Reading a minibinder's interface with GlmU

The target is GlmU, a bifunctional bacterial enzyme that makes a precursor of the cell wall.

Target sequence: MNIVIPMAGLGSRFSHCGFTLPKPLIKVAQKPMYRHAVDCLPLHLASKLIFILRDNEFVKQLSNDIEAHYGFLLNCSIVVLEHDTAGQAETFLASERHLDINEPTLIHNCDTYFKENFTWTSLLAKDVDGAIVLFKSQECRWSYVSLDETHMKVIEIEEKKVISTNASTGTYFFKDTAGLLATIRQLIAHDVRENNEYYLSTVYKDMLKRGQHIIPLWTKTMMCFGTPQDLVDSLNNMLLNSRVLS

The binder is a 91-residue, three-helix miniprotein. Starting sequence: NLTLEFLLAFLKLFLSDESFPELSKKDVENFIDLFEEMLEILRIIYKHPKDDDDDDDEEEKKYMEMIQRLIELAEEALKKLRKLAKRYKKR

Backbone model:
């Protein structure tokens, strides 16, 4: 599958607090946050591993760290954005030339760790159009999905609206990569924005309207590194879990 | 903030519990690293208070008081862990 890691966010919640490193390189338990996010993914199933960077003063530093830790993979690519984008779906288009169009695509945030409660090879064998990785929450900061009465099918998705307890980690699986690219181009051509951005959750809304089959994928644990408060919460979680693991 | 209140309660229990479960040498070293990182972040948060929300001056004050208390307890926890690490080096 293609694995795509958008890393082009501004990180303003960190820079306004006096952090001097770019957000992806801020350490959590002595490891840069983006490596926590990448290392929880099934890299052995990657036909392509693609990092998308913002064109700024940190490009060289971040590229060097990526090369040092993932450059041994023959299929690793770094893409630097040529222009600002209006959200994650438009940012993803920058990876198009590096994608294997005949493979499914997994898109994952650079600031999120999870442990899966599913099997990746079983997902790849399923006859589904998409999947969304979920955890339980009630905070309004996430994308949320509603499920059907069997709890096996996604029927509704909303960005930053608490329509259920089923929150997205920001990890999105698409079976048809060509269809994904075509849908994103249609959203941009018709200026279909939410909160003034092109979201990947909006791609799923379009897929649902077309009657496509999207399934939930559950996590065992989830940690976010998106704010300084999130870092404290994640370190506390690591403290508690290290005791339980022994 | 509910998550910070849980952390506060955990630190209070850790510092007050004389029968605290036996930690391995590796666990003590990992906890030292985690508390050092946590202290660095808490100190950054404390030095950069968010201002200018009309309904939250009192809420912001309570939040910063909790951050300050977490810093104090984490410093005490770190002292306890460093003493424990010294005892493992003597064994």

The site comprises the target's helical stretch from Pro228 to Arg243 and two nearby patches, His16 to Phe19 and Lys27 to Gln30. All structures and binding changes here are computed by a model, not measured. Each candidate is compared with the reference, the best design so far, which is initially the starting sequence.

Binder Asn1 only grazes target Gln229. What happens to predicted binding if we change Asn1 to Thr?

Prediction: It is roughly unchanged, and the reference stays. Thr1 finds no lasting contact, while the backbone of binder Thr3 gains a hydrogen bond to target Asn236. There was probably little to lose at this terminus.

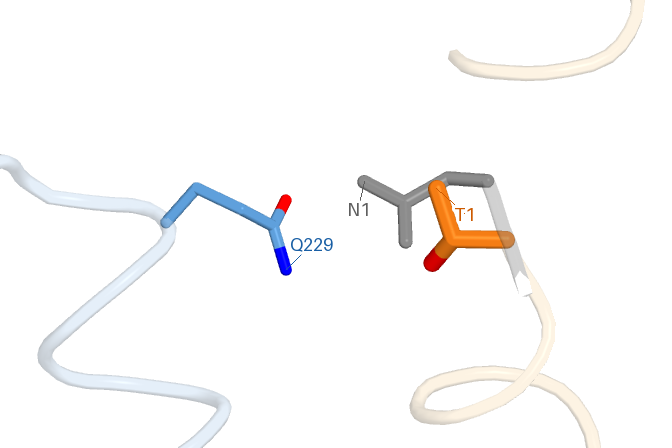
Asn1 to Thr near target Gln229, with the old side chain gray, the new one orange and target residues blue. Throughout, dashed lines are the polar contacts of just the one model drawn; some don't hold up in repeat predictions, and the text doesn't count them.

Binder His48, in a loop, rests on target Cys17 and hydrogen bonds to its backbone. How, does His48 to Ile change binding?

Prediction: It erodes binding, so the mutation is dropped. Ile48 still touches Cys17, and binder Phe20 picks up target Leu245, but the hydrogen bond is gone. A branched hydrocarbon may suit this exposed backbone less well than a polar ring.

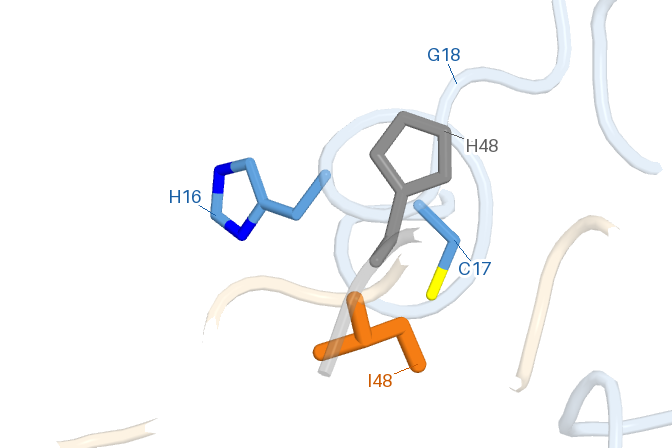
His48 to Ile beside target His16, Cys17 and Gly18.

Binder Phe6, in the first helix, has no consistent target contact. Say we engineer Phe6 to Lys: gain, loss or no real change?

Prediction: Gain, and this candidate becomes the reference. Lys6 merely brushes target Asn236, so the contacts do not explain the improvement.

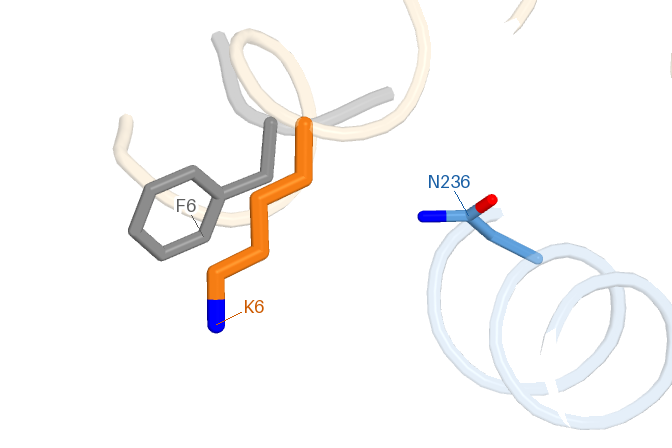
Phe6 to Lys near target Asn236.

Binder Lys6 skims target Asn236, Ile45 lies against target Pro228, and His48 touches target Cys17 and Gly18, bonding to the Cys17 backbone. Would we regret ordering Lys6 to Met, Ile45 to Met and His48 to Ser together?

Prediction: Not really; binding is about the same, and the reference stays. Met6 makes no steady contact, Met45 reaches target Gln229 as well as Pro228, and Ser48 touches Cys17 without the hydrogen bond. That bond seems dispensable here, though gains and losses could be cancelling.

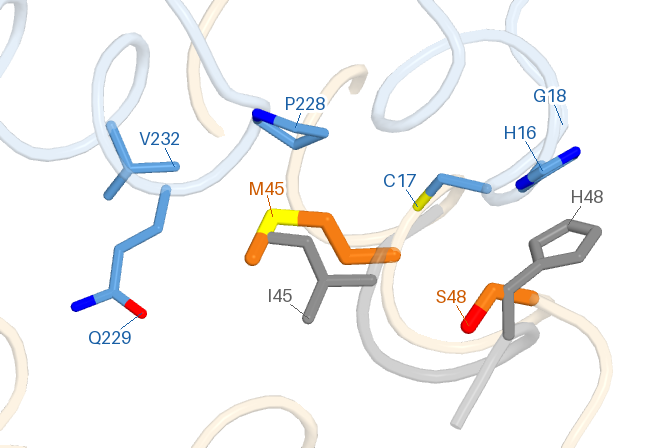
Ile45 to Met and His48 to Ser, with target His16 to Gly18, Pro228, Gln229 and Val232.

Binder Glu37, in the second helix, sits against target Ala29 and Gln30, hydrogen bonding to both backbones and to the Gln30 side chain. If we changed Glu37 to Leu, would binding suffer?

Prediction: Yes, severely, and Glu37 stays. The model can no longer place the binder with confidence. A carboxylate can accept hydrogen bonds from backbone amides and leucine cannot, so the mutation probably removes an anchor.

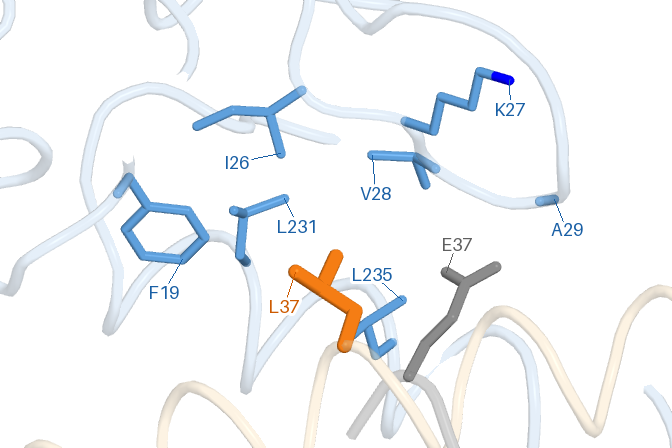
Glu37 to Leu near target Lys27, Val28, Ala29, Leu231 and Leu235.

Binder Ile44, further along that helix, leans on target Cys17 and Phe19. What happens if we go with Ile44 to Lys?

Prediction: Binding improves, making this the new reference. Lys44 keeps the Phe19 contact and hydrogen bonds to the backbone of target Gly18. Lysine probably fits because its carbon stem can lie on the ring while its amine reaches a carbonyl. Elsewhere, binder Asn1 bonds to target Gln229, and binder Phe10 and Phe20 meet target Leu245.

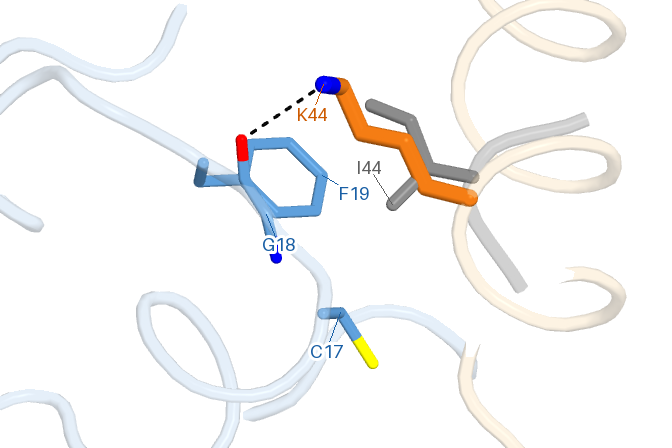
Ile44 to Lys beside target Cys17, Gly18 and Phe19.

Binder Met38, midway along the second helix, nestles against target Leu235 and Asn236. What does Met38 to Gln do to binding?

Prediction: It weakens binding and is set aside. Gln38 retains only Leu235. The bond from binder Asn1 to target Gln229 also goes, as do contacts from binder Leu23 and Asp27 to target Val244. An amide probably suits this largely greasy spot less well than methionine.

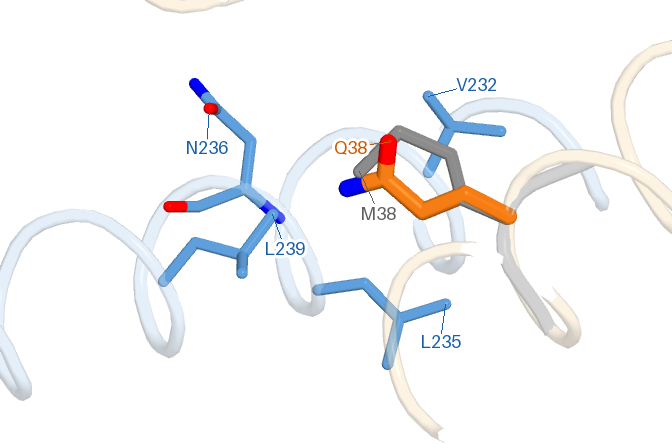
Met38 to Gln among target Val232, Leu235, Asn236 and Leu239.

Binder Lys44 bonds to the target's Gly18 backbone and lies on its Phe19. Say we make Lys44 to Tyr: gain, loss or no real change?

Prediction: A large loss, so Lys44 stays. Tyr44 touches Gly18 and Phe19 but forms no hydrogen bond. Binder Ile41 loses Phe19, and binder Phe10 and Phe20 lose target Leu245. Isoleucine managed without that bond, so the bulky, rigid ring probably disturbs the fit as well.

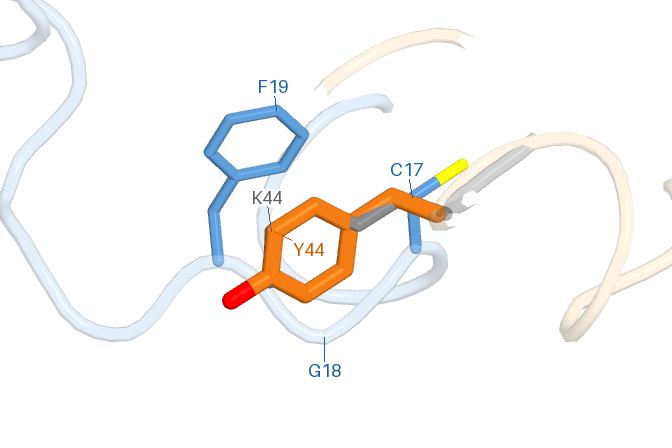
Lys44 to Tyr beside target Cys17, Gly18 and Phe19.

Binder Phe31 covers target Leu239, Ser242 and Leu245, Glu37 bonds to the target backbone at Ala29 and Gln30, and Leu42 touches target Val232. Would we regret ordering Phe31 to Leu, Glu37 to Asp and Leu42 to Phe?

Prediction: Probably; binding gets much worse, and none is kept. No reliable bound arrangement emerges. Aspartate keeps the charge but may be too short to reach the backbone, although either accompanying mutation could also be responsible.

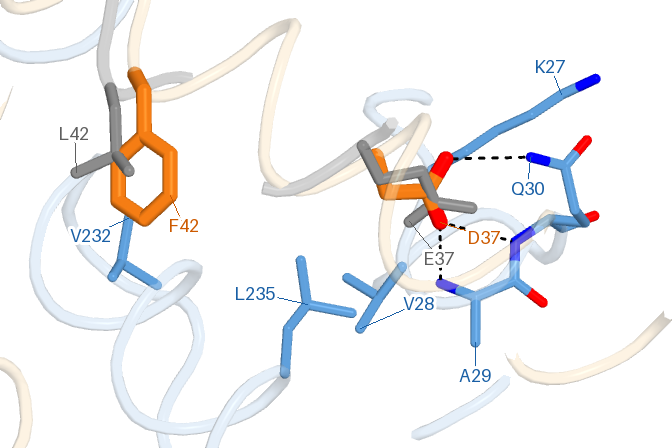
Glu37 to Asp and Leu42 to Phe, with target Lys27 to Gln30, Val232 and Leu235.

Binder Asp27 touches target Val244, Asp33 rests on and bonds to target Gln30, and Glu37 grips the neighboring target backbone. With Asp27 to Phe, Asp33 to Ser and Glu37 to Phe, would binding suffer?

Prediction: Yes, heavily, and the reference stays. The binder's placement becomes uncertain. Losing Glu37 may be enough, as it was with leucine, so we learn little about the other two mutations.

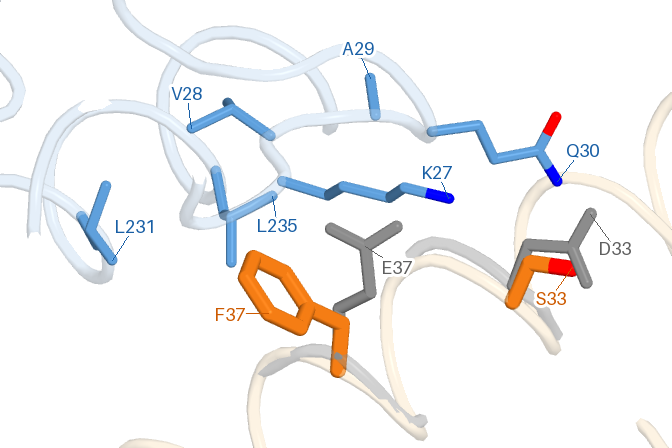
Glu37 to Phe and Asp33 to Ser, with target Lys27 to Gln30, Leu231 and Leu235.

Binder Thr3 touches target Asp233, Asp33 bonds to target Gln30, and Leu34 lies against target Met238 and Leu239. What happens if we change Thr3, Asp33 and Leu34 each to Ile?

Prediction: Binding improves, and all three enter the reference. Ile3 spans target Gln229 and Asp233, Ile33 rests on Gln30 without a hydrogen bond, and Ile34 meets target Leu235 and Leu239. Binder Lys6 now forms a salt bridge with Asp233 and a hydrogen bond to target Asn237. These gains apparently outweigh lost contacts from binder Phe20, Asp27 and Tyr63, but no single mutation can take the credit.

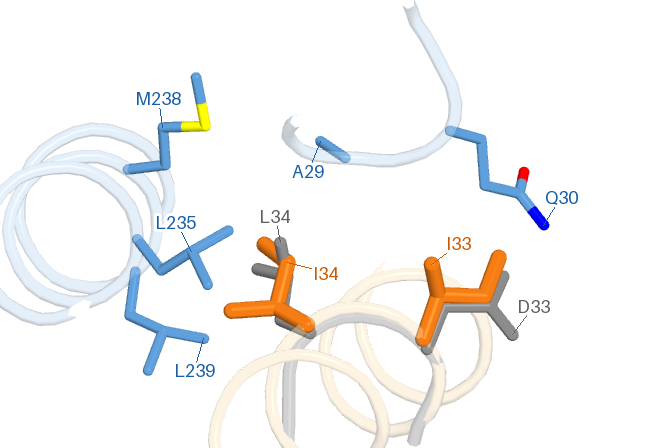
Leu34 to Ile and Asp33 to Ile, with target Ala29, Gln30, Leu235, Met238 and Leu239.

Binder Asp51, in a loop, and Met64 and Leu84, in the third helix, make no regular target contact. How do Asp51 to Arg, Met64 to Ile and Leu84 to Met together affect binding?

Prediction: They leave it essentially as is and are not adopted. The new residues also stay clear of the target, which likely explains the indifference.

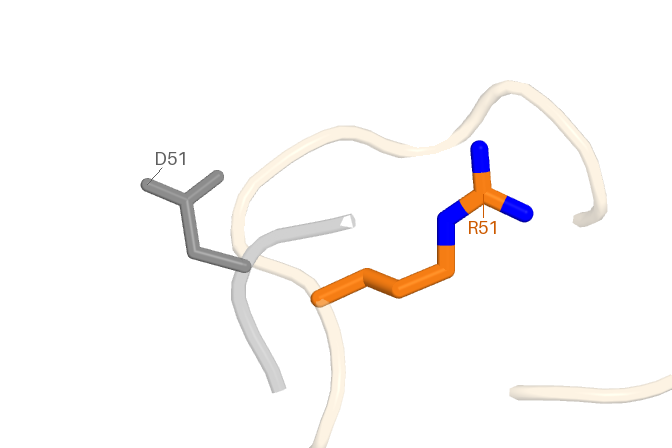
Asp51 to Arg, with no target residue close enough to draw.

Binder His48 touches target His16 and Cys17 and bonds to the Cys17 backbone, while Asp51 and Lys80 lie off the interface. Say we combine His48 to Ala, Asp51 to Arg and Lys80 to Glu: gain, loss or no real change?

Prediction: Loss, so the reference stands. Ala48 keeps only a touch on Cys17, and Glu80 makes no steady contact. Arg51 now meets His16 and approaches the like-charged target Arg13. Binder Pro49 gains a backbone bond to His16, but binder Lys6 loses both polar links and Ile3 loses target Gln229. The smaller residue at 48 and charge repulsion may both contribute, though Arg51 was tolerated in the previous combination.

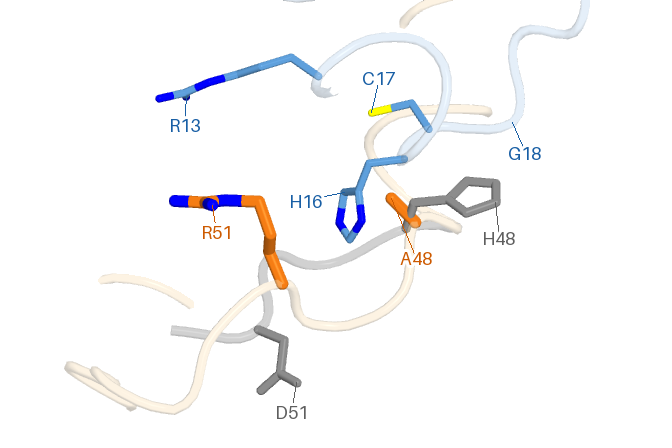
His48 to Ala and Asp51 to Arg, with target Arg13, His16, Cys17 and Gly18.

In the current reference, binder Met38 still sits against target Leu235 and Asn236. Would we regret ordering Met38 to Gln in this background?

Prediction: Probably; binding gets worse, and Met38 stays. Gln38 keeps Leu235 and bonds to the backbone of target Val232, but leaves Asn236, while binder Ile3 loses target Gln229. The new hydrogen bond apparently cannot repay the loss of methionine's packing.

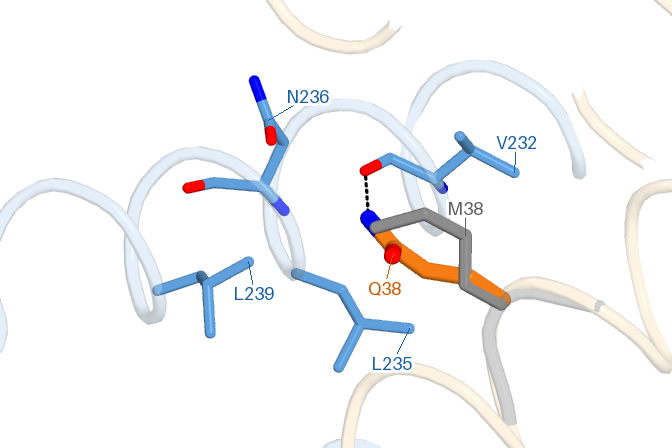
Met38 to Gln beside target Val232, Leu235, Asn236 and Leu239.

Binder Leu4 has only a glancing contact with target Gln229. If we changed Leu4 to Met, would binding suffer?

Prediction: No, it would hold steady, and the reference is unchanged. Met4 settles against Gln229 and target Val232, and binder Ile45 also reaches Gln229, but binder Asn1 loses its bond to that residue. The changes may simply offset each other.

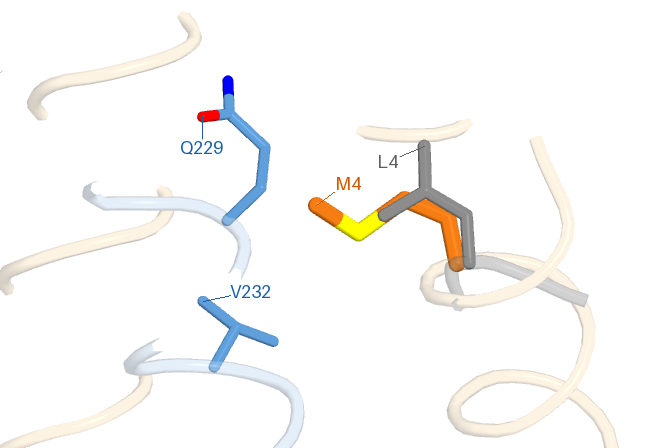
Leu4 to Met near target Gln229 and Val232.

Binder Leu7 touches target Asn236, Phe10 covers target Leu239 and Leu240, and Met38 meets target Leu235 and Asn236. What happens if we go with Leu7 to Arg, Phe10 to Leu and Met38 to Ser?

Prediction: Binding gets much weaker, and the set is discarded. Arg7 bonds to target Asn237 and touches Leu240, but Leu10 loses steady contact and Ser38 only grazes its target neighbors. Binder Ile3 comes off the target and binder Lys6 loses its salt bridge. Shrinking two hydrophobic residues probably leaves the target helix poorly covered, though the mutations cannot be separated.

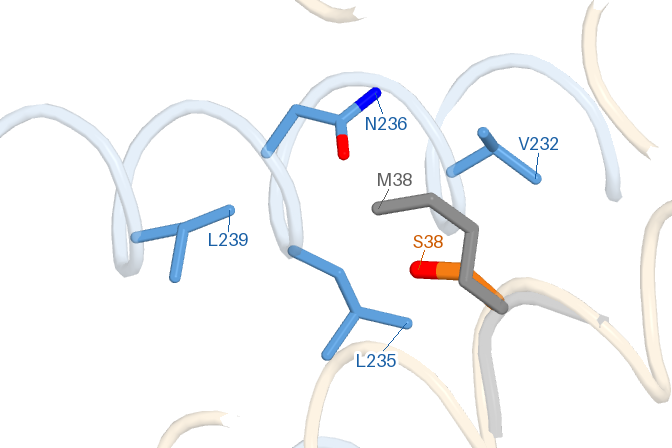
Met38 to Ser among target Val232, Leu235, Asn236 and Leu239.

Binder Asn1 bonds to target Gln229, Glu37 holds the target backbone at Ala29 and Gln30, and Ile41 sits among target Phe19, Pro228, Leu231 and Val232. What do Asn1 to Lys, Glu37 to Phe and Ile41 to Ser do to binding?

Prediction: They erode it sharply, and none is kept. The model finds no convincing complex. Losing Glu37 could suffice, and serine would probably leave the hydrophobic pocket around position 41 underfilled.

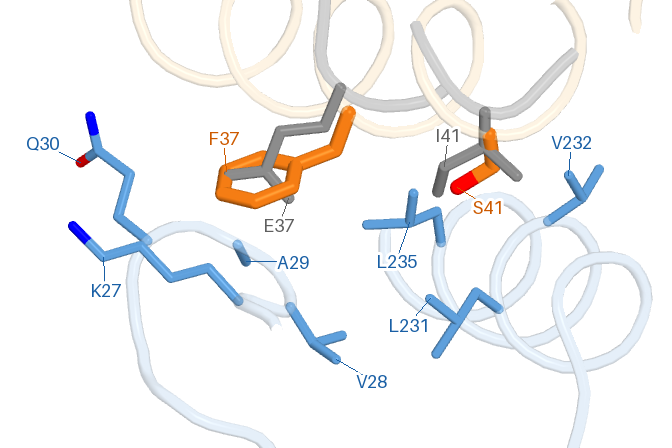
Glu37 to Phe and Ile41 to Ser laid onto the reference pose, with target Lys27 to Gln30, Leu231, Val232 and Leu235.

The best design carries Phe6 to Lys, Ile44 to Lys, and isoleucines replacing Thr3, Asp33 and Leu34. It is predicted to bind far better than the start, through a confidently modelled interface.

Final sequence: NLILEKLLAFLKLFLSDESFPELSKKDVENFIIIFEEMLEILRKIYKHPKDDDDDDDEEEKKYMEMIQRLIELAEEALKKLRKLAKRYKKR

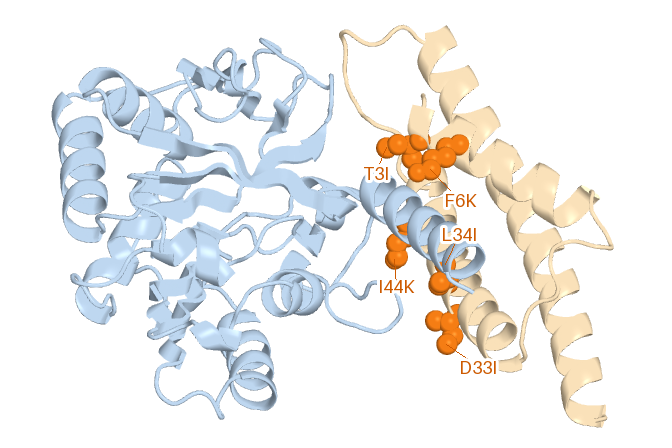
The final complex, with the target pale blue, the binder pale orange and side chains that differ from the start as orange spheres.

Against this target, the predictions favor a hydrophobic center held by polar contacts at its edges. Binder Glu37 has the clearest role, bonding to the target backbone at Ala29 and Gln30; every candidate that replaces it loses a dependable pose. Binder position 44 favors a long, flexible hydrogen bond donor, lysine, to lie on target Phe19 and reach the Gly18 backbone. Lysine is also favored at binder position 6, where it ends up beside target Asp233 and Asn237, and histidine is a reasonable choice at 48, against target Cys17.

Between them, the predictions favor methionine at binder position 38, against target Leu235. Binder Phe10, Phe31, Ile34, Ile41 and Leu42 continue the hydrophobic cover from target Pro228 to Leu240, although they, like Ile3 and Ile33, are varied only in combinations. The modelled results argue against replacing Glu37, putting a polar side chain at 38, tyrosine at 44 or isoleucine at 48, and suggest caution with positive charge near target Arg13.